A binder at this site had to cover oily side chains, many of them on loops, while accommodating the charged groups and exposed backbone among them. The target was a metal ABC transporter ATP-binding protein from Eubacteriales, and the binder was a 94-residue minibinder. All structures and binding outcomes here were computed, not measured.

Target sequence: MQTIIDIKDLSFSYPSKKDVLKKINIKVEKGKFTCIVGENGSGKSTLLKCIVGLNKGYTGQISIDEKVGYLPQKTEIQTNFPASIEEVVLSGTISNNINSIFYKKDDKEKASRIMKELGIYDIRKKSFIDLSGGQQQRVLIARAMCATEKTIILDEPTNGLDPKVAKQIYEMLDKLKKEKNLSILMVSHDIDRALKYTDKVIEIENGEIKYNGDTNNYLTGGDIK

Starting binder: EEEEEELTEEEVEELERRLKVLVFLLFNSPSFFTIQELENILKVLKRIKKALKKMTKGDKDLEELIEKAIKKVKDLLRAEGFPPDFFFEEEEEE

In the starting model, the binder's first helix ran from target Phe102 to target Phe81, the following loop lay against target Pro72, and the second helix covered target Ile94 and Ile98. Each mutant was made from the best design so far, the incumbent, and compared with it. Residues not marked as the target's belong to the binder.

## Mutant 1: position 51

Ala51 to Met was evaluated, and the mutant was predicted to bind more weakly than the incumbent. In the second helix, alanine had only grazed target Ile101, whereas methionine packed against it. However, Leu15 lost its hold on target Ile101 and Phe102, suggesting that the longer side chain displaced a useful neighbor. The substitution was dropped.

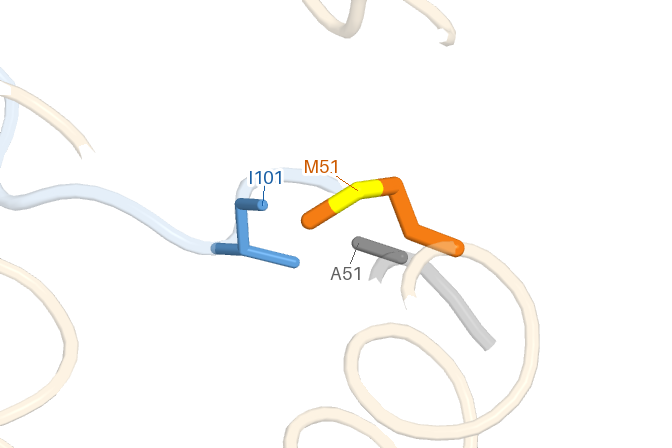
Ala51 to Met beside target Ile101, with the old side chain gray, the new one orange and the target blue. Here and below, any dashes link polar atoms that lie close in one sampled model; some don't hold up in repeat predictions, and the text doesn't count them.

## Mutant 2: positions 20, 34 and 40

If tested, Lys20 to Gln with Thr34 to Pro and Asn40 to Asp would be expected to come out ahead of the incumbent. In the loop, Pro34 kept threonine's contact with target Tyr70 and added target Val52. In the second helix, Asp40 still lay on target Ile98, and its carboxylate, a good acceptor, hydrogen-bonded to target Ser95. Position 20 had no lasting contact either way.

The binder also shifted, gaining a salt bridge from Arg17 to target Glu87 and a backbone hydrogen bond from Ile35 to target Val52. No single substitution could be credited, and all three were carried forward.

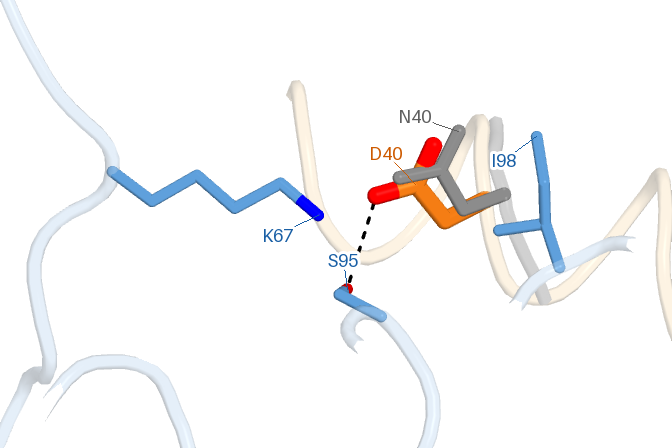
Asn40 to Asp, with target Lys67, Ser95 and Ile98.

## Mutant 3: positions 34, 44 and 78

Against the incumbent, Pro34 to Ala, Val44 to Tyr and Arg78 to Gln were predicted to make a poorer binder. Ala34 no longer reached target Tyr70. Tyr44 stayed on target Ile94 but traded target Ile98 for packing and a backbone hydrogen bond at target Ile101. Gln78, in the third helix, gave up a faint contact with target Lys56. Leu15 again left target Phe102, so crowding near target Ile101 may have contributed. None was kept.

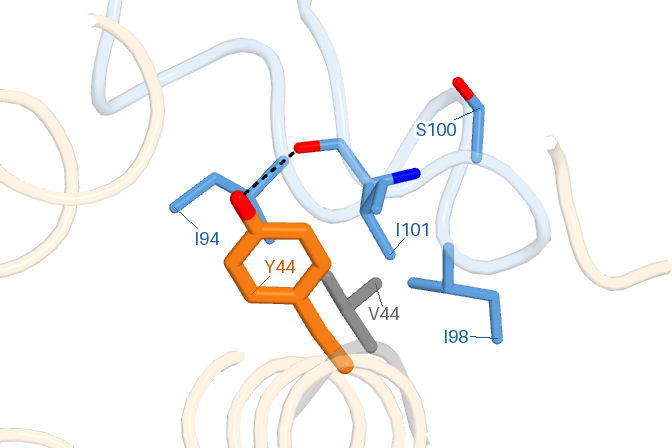
Val44 to Tyr among target Ile94, Ile98, Ser100 and Ile101.

## Mutant 4: positions 34 and 40

Introduced together, Pro34 to Tyr and Asp40 to Tyr severely compromised the predicted affinity. Tyr34 touched target Leu54 and Tyr70 but left target Val52. Tyr40 packed on target Ser95 and Ile98 without aspartate's hydrogen bond. The binder moved on the target, perhaps because the rings did not fit where compact residues had sat. Both were rejected.

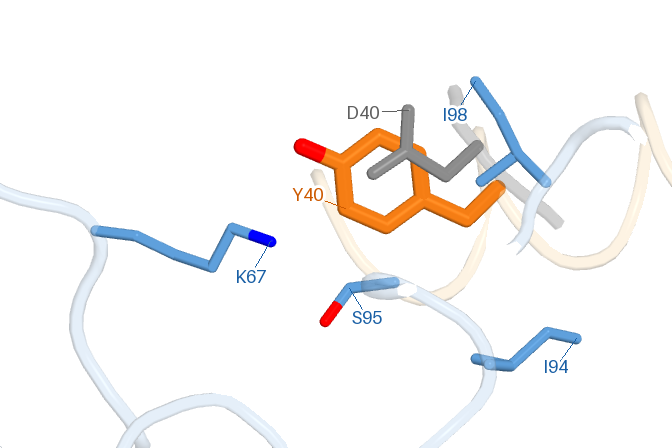
Asp40 to Tyr, with target Lys67, Ile94, Ser95 and Ile98.

## Mutant 5: positions 29 and 31

Ser29 to Tyr and Ser31 to Asp were evaluated together, and the mutant was modelled as binding more strongly than the incumbent. Both loop serines had only brushed the target. Tyr29 packed against target Ile77 and Phe81 and hydrogen-bonded to the backbone of target Glu76 and Gln78, while Asp31 settled on target Leu54 and Pro72. Larger residues probably filled underused space, though their shares could not be separated. This became the incumbent.

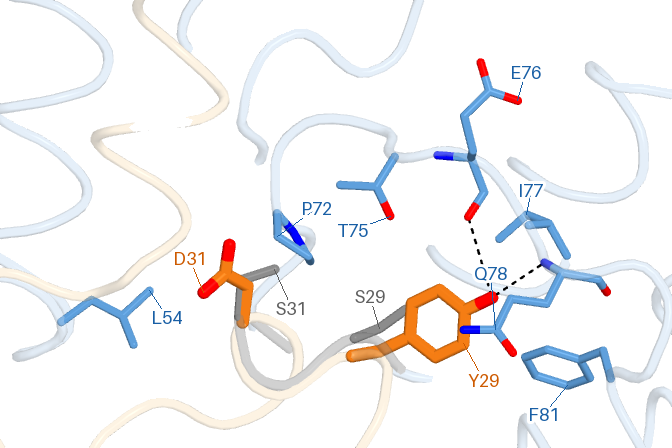
Ser29 to Tyr and Ser31 to Asp, with target Leu54, Pro72, Glu76, Ile77, Gln78 and Phe81.

## Mutant 6: position 21

In a test, Val21 to Ala should come out ahead of the incumbent, according to the prediction. Valine had touched target Ala83 and Glu87, and alanine kept only the latter. The binder repositioned: Gln20 met target Pro82, Val23 met target Phe81, and Arg18 hydrogen-bonded to target Tyr103, while Arg17 and Phe24 lost their contacts with target Pro82. Removing a branched side chain plausibly let the first helix seat better. Ala21 was retained.

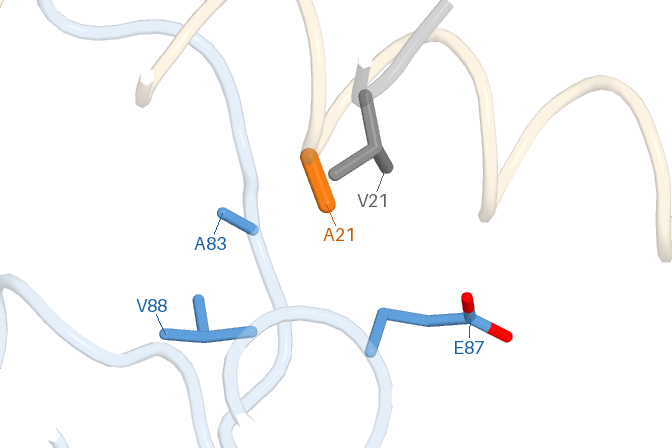
Val21 to Ala near target Ala83, Glu87 and Val88.

## Mutant 7: positions 23, 32 and 52

Relative to the incumbent, Val23 to Asn, Phe32 to Ile and Leu52 to Val gave a better predicted binder. Asn23 stayed on target Phe81. In the loop, Ile32 kept target Pro72 and Arg143 but lost the ring's contacts with target Leu71 and Leu140. Position 52 remained outside the interface. Leu25 gained target Arg143 and Phe27 gained target Phe81, so the benefit may have come from neighbors repacking. All three were adopted.

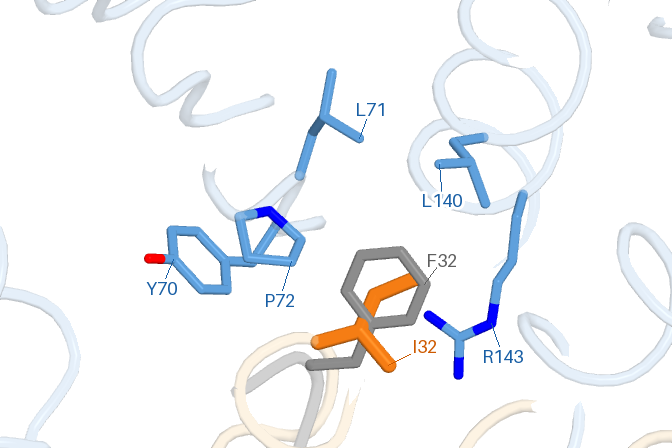
Phe32 to Ile, with target Tyr70, Leu71, Pro72, Leu140 and Arg143.

## Mutant 8: positions 24 and 37

Phe24 to Trp with Glu37 to Lys compromised the computed affinity. Phe24 had occupied a hydrophobic pocket of target Ile77, Phe81, Ala83, Phe128 and Ile129, and the larger indole lost the last of these. In the second helix, reversing the charge at 37 exchanged a salt bridge with target Arg143 for a hydrogen bond to target Ser95. Either change could have been costly, and neither was kept.

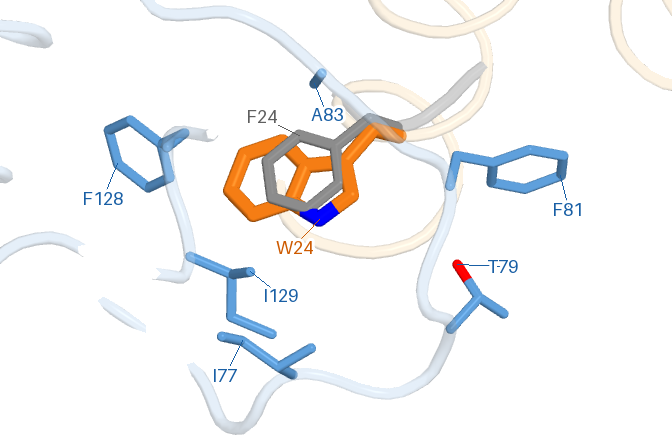
Phe24 to Trp among target Ile77, Thr79, Phe81, Ala83, Phe128 and Ile129.

## Mutant 9: position 11

Evaluated alone, Glu11 to Gln was predicted to bind about as strongly as the incumbent. Both residues packed on target Phe102 from the first helix, suggesting that this contact did not need the charge. The incumbent stood.

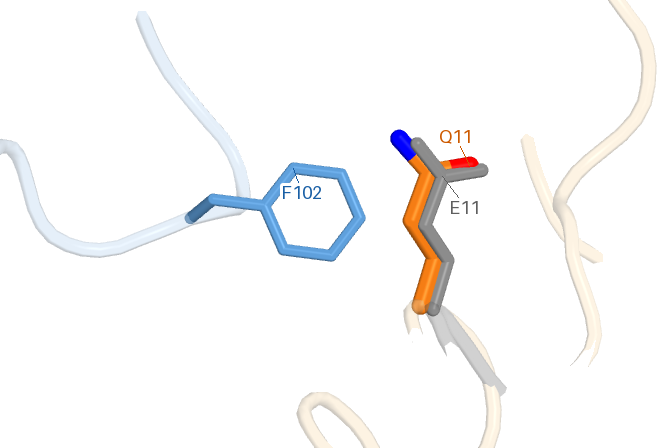
Glu11 to Gln beside target Phe102.

## Mutant 10: positions 71 and 80

If tested, Lys71 to Asp with Glu80 to His would be expected to finish level with the incumbent. Both sat in the third helix. Position 71 made no persistent target contact, and histidine rested on target Leu54 as glutamate had. New contacts elsewhere, including Pro34 with target Tyr70, brought no clear advantage, and the pair was not adopted.

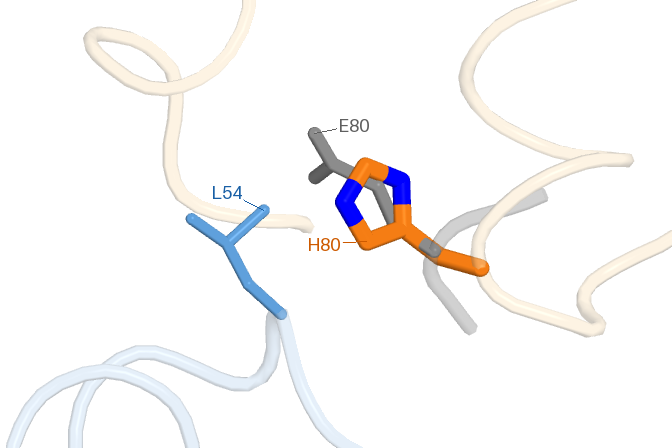
Glu80 to His beside target Leu54.

## Mutant 11: positions 11, 49 and 70

Against the incumbent, Glu11 to Gln, Lys49 to Arg and Ile70 to Val left predicted binding essentially unchanged. Gln11 again lay on target Phe102, and the other two were conservative changes away from the interface. Leu25 lost target Arg143 without evident cost. None was carried forward.

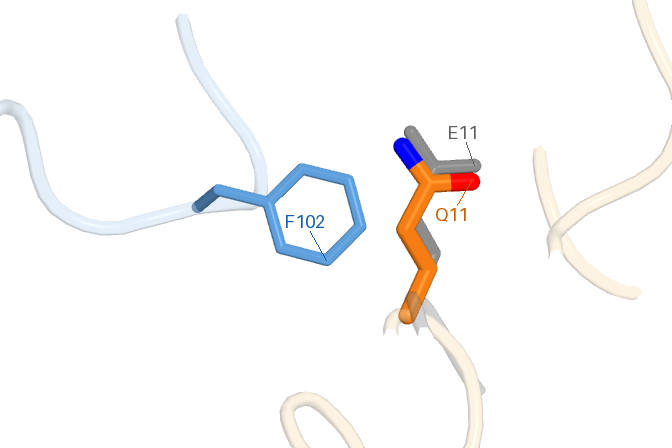
Glu11 to Gln, with target Phe102.

## Mutant 12: positions 23, 25 and 47

Introducing Asn23 to Asp, Leu25 to Phe and Arg47 to Ala sharply lowered the predicted affinity. Asp23 nearly lost target Phe81, whose ring is a poor partner for a carboxylate. Phe25 kept target Val88 but exchanged target Arg143 for Leu140. Ala47 could not make the hydrogen bonds that arginine had sent from the second helix to target Asn99 and the backbone of target Ile98. Any of these might have contributed, and all were discarded.

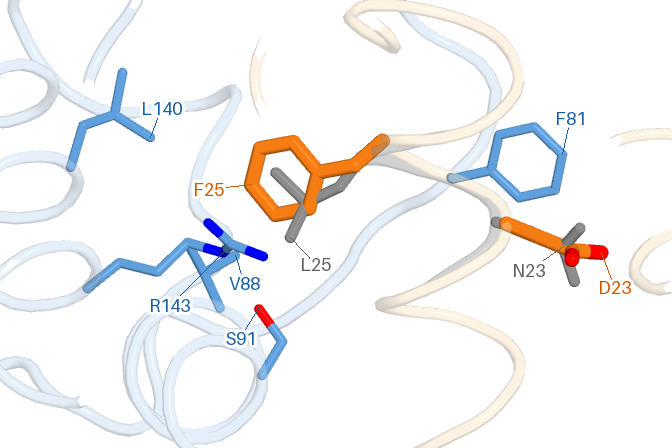
Leu25 to Phe and Asn23 to Asp, with target Phe81, Val88, Ser91, Leu140 and Arg143.

## Mutant 13: positions 22, 34 and 41

Leu22 to Tyr, Pro34 to Ala and Ile41 to Leu were evaluated together, and modelled binding matched the incumbent's fairly closely. Tyr22 and Leu41 both stayed on target Ile94. The tyrosine also reached target Ser91 and hydrogen-bonded to target Tyr103, but Arg18 lost its own bond to that residue, a possible even trade. Pro34 had only skimmed the target in this incumbent, so alanine had little to lose. The incumbent was retained.

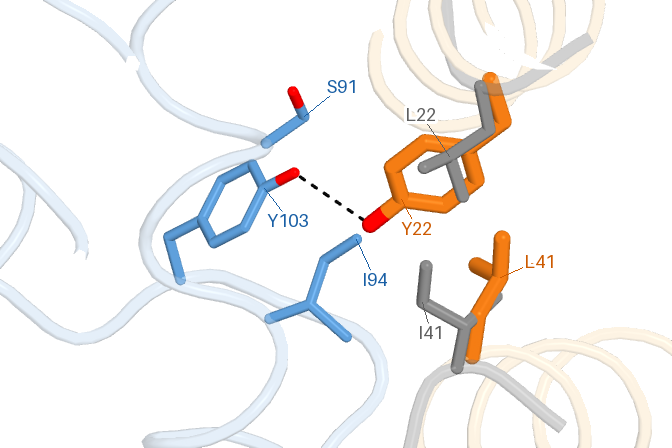
Leu22 to Tyr and Ile41 to Leu, with target Ser91, Ile94 and Tyr103.

## Mutant 14: positions 15, 25 and 27

In a test, Leu15 to Pro with Leu25 to Phe and Phe27 to Leu would be expected to fall far behind the incumbent. Pro15 still touched target Ile101 and Phe102, but proline lacks the backbone NH that a helix needs. Leu27 left target Thr79 and Phe81 for Gln78. Phe25 added target Ser91 and Leu140, while Phe24 lost target Ile77. Phe25 had now appeared in two large predicted losses, though never alone. The set was rejected.

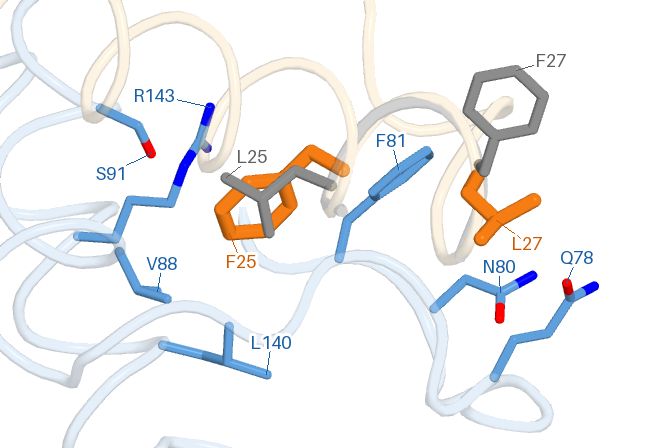
Leu25 to Phe and Phe27 to Leu, with target Gln78, Phe81, Val88, Ser91, Leu140 and Arg143.

## Mutant 15: positions 14 and 80

Compared with the incumbent, Glu14 to Ala and Glu80 to His made little predicted difference. Ala14 gave up a salt bridge to target Lys108 and most of its packing on target Phe102. His80 stayed on target Leu54 and added a hydrogen bond to its backbone. The changes either offset each other or mattered little, and neither was kept.

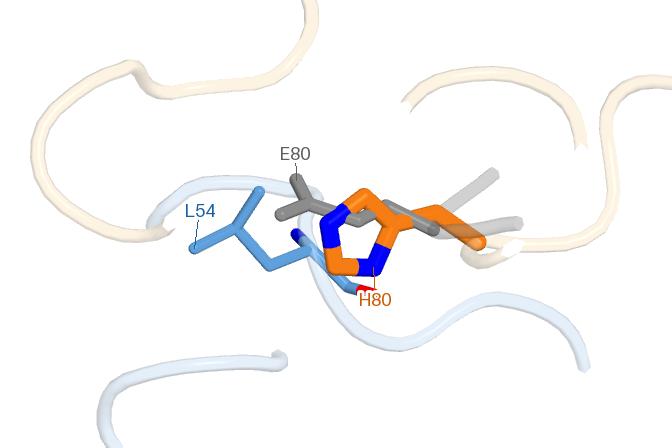
Glu80 to His, with target Leu54.

## Mutant 16: positions 7, 18 and 29

Introduced together, Leu7 to Tyr, Arg18 to Lys and Tyr29 to Asn roughly conserved the computed affinity. Tyr7, in the opening loop, added target Ile101 to its contact with target Phe102. Lys18 preserved the hydrogen bond to the backbone of target Ile101, and still packed on target Tyr103 without hydrogen-bonding to it. Tyr29 had by now moved onto target Phe128 and Leu140, and asparagine gave up nearly all that packing. The contacts did not settle why this was tolerated. The incumbent stayed.

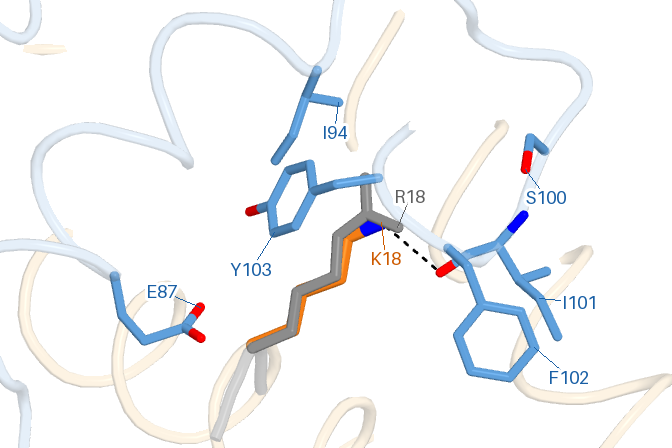
Arg18 to Lys, with target Glu87, Ile94, Ile101, Phe102 and Tyr103.

## Mutant 17: positions 18, 21 and 23

Arg18 to Asn, Ala21 to Leu and Asn23 to Gly were evaluated as a set, and the mutant was predicted to bind far more weakly than the incumbent. The short Asn18 lost the hydrogen bonds to target Ile101 and Tyr103. Gly23, a poor helix former, lost target Phe81. Leu21 reached that ring but restored bulk where trimming had helped. The binder shifted and Gln20 left target Pro82, consistent with a badly seated first helix. All three were dropped.

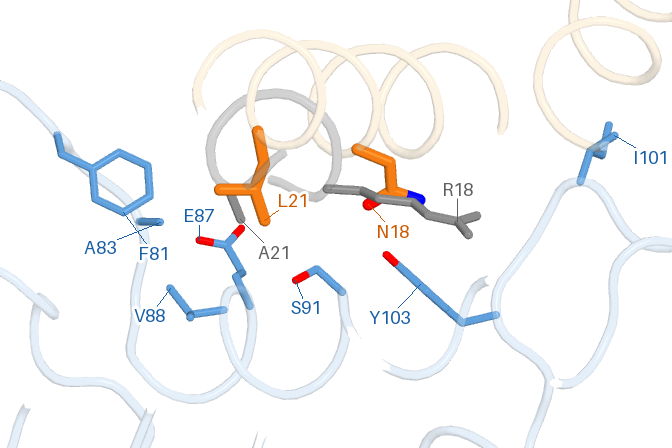
Ala21 to Leu and Arg18 to Asn, with target Phe81, Ala83, Glu87, Ile101 and Tyr103.

## Mutant 18: positions 14, 20 and 79

If tested, Glu14 to Ala with Gln20 to Asn and Ala79 to Glu would be expected to come out about even with the incumbent. Asn20 kept target Pro82, and position 79 remained off the interface. Ala14 packed on target Phe102 but again lacked the salt bridge to target Lys108, which therefore seemed dispensable. These substitutions were not adopted.

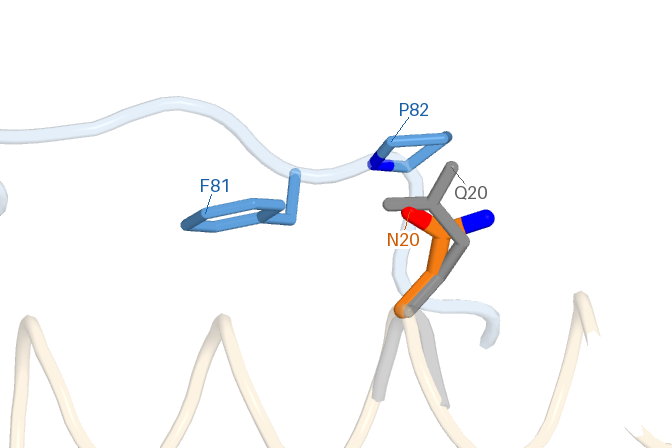
Gln20 to Asn near target Phe81 and Pro82.

## The resulting design

Mutant 7 was the best overall, with a confidently modelled interface and far better predicted binding than the start. It carried Gln20, Ala21, Asn23, Tyr29, Asp31, Ile32, Pro34, Asp40 and Val52.

Final binder: EEEEEELTEEEVEELERRLQALNFLLFNYPDIFPIQELEDILKVLKRIKKAVKKMTKGDKDLEELIEKAIKKVKDLLRAEGFPPDFFFEEEEEE

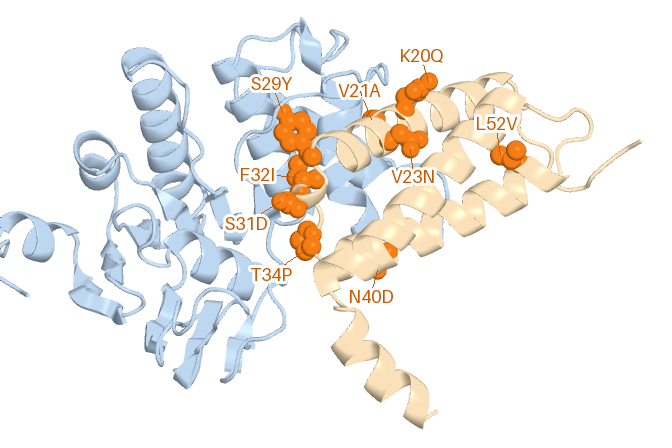
The final complex, with the target pale blue, the binder pale orange and side chains that differ from the start as orange spheres.

## What the target wanted

The predictions favored a first helix with a small residue at 21, facing target Glu87, the only improvement traced to a single substitution. The other preferences were inferred mostly from combined changes. They included Phe24 in the pocket by target Phe128 and Ile129, Leu25 on target Val88, and Phe27 and a neutral residue at 23 against target Phe81. Leu15 covered target Ile101 and Phe102, while a long basic residue at 18 reached the backbone of target Ile101.

In the loop, the favored designs placed Asp31 and Ile32 on target Pro72, with some latitude at 29 and 34. In the second helix, they paired Glu37 with target Arg143, Asp40 with target Ser95 and Arg47 with target Asn99, and kept aliphatic residues at 41, 44 and 48 over target Ile94, Ile98 and Ile101.

Charge at 11, 14 and 80 appeared optional. The predictions disfavored methionine at 51, and combinations that added bulk at 21, 24, 25 or 44, put tyrosines at 34 and 40, placed proline or glycine in the first helix, or removed the polar contacts at 18, 37 or 47.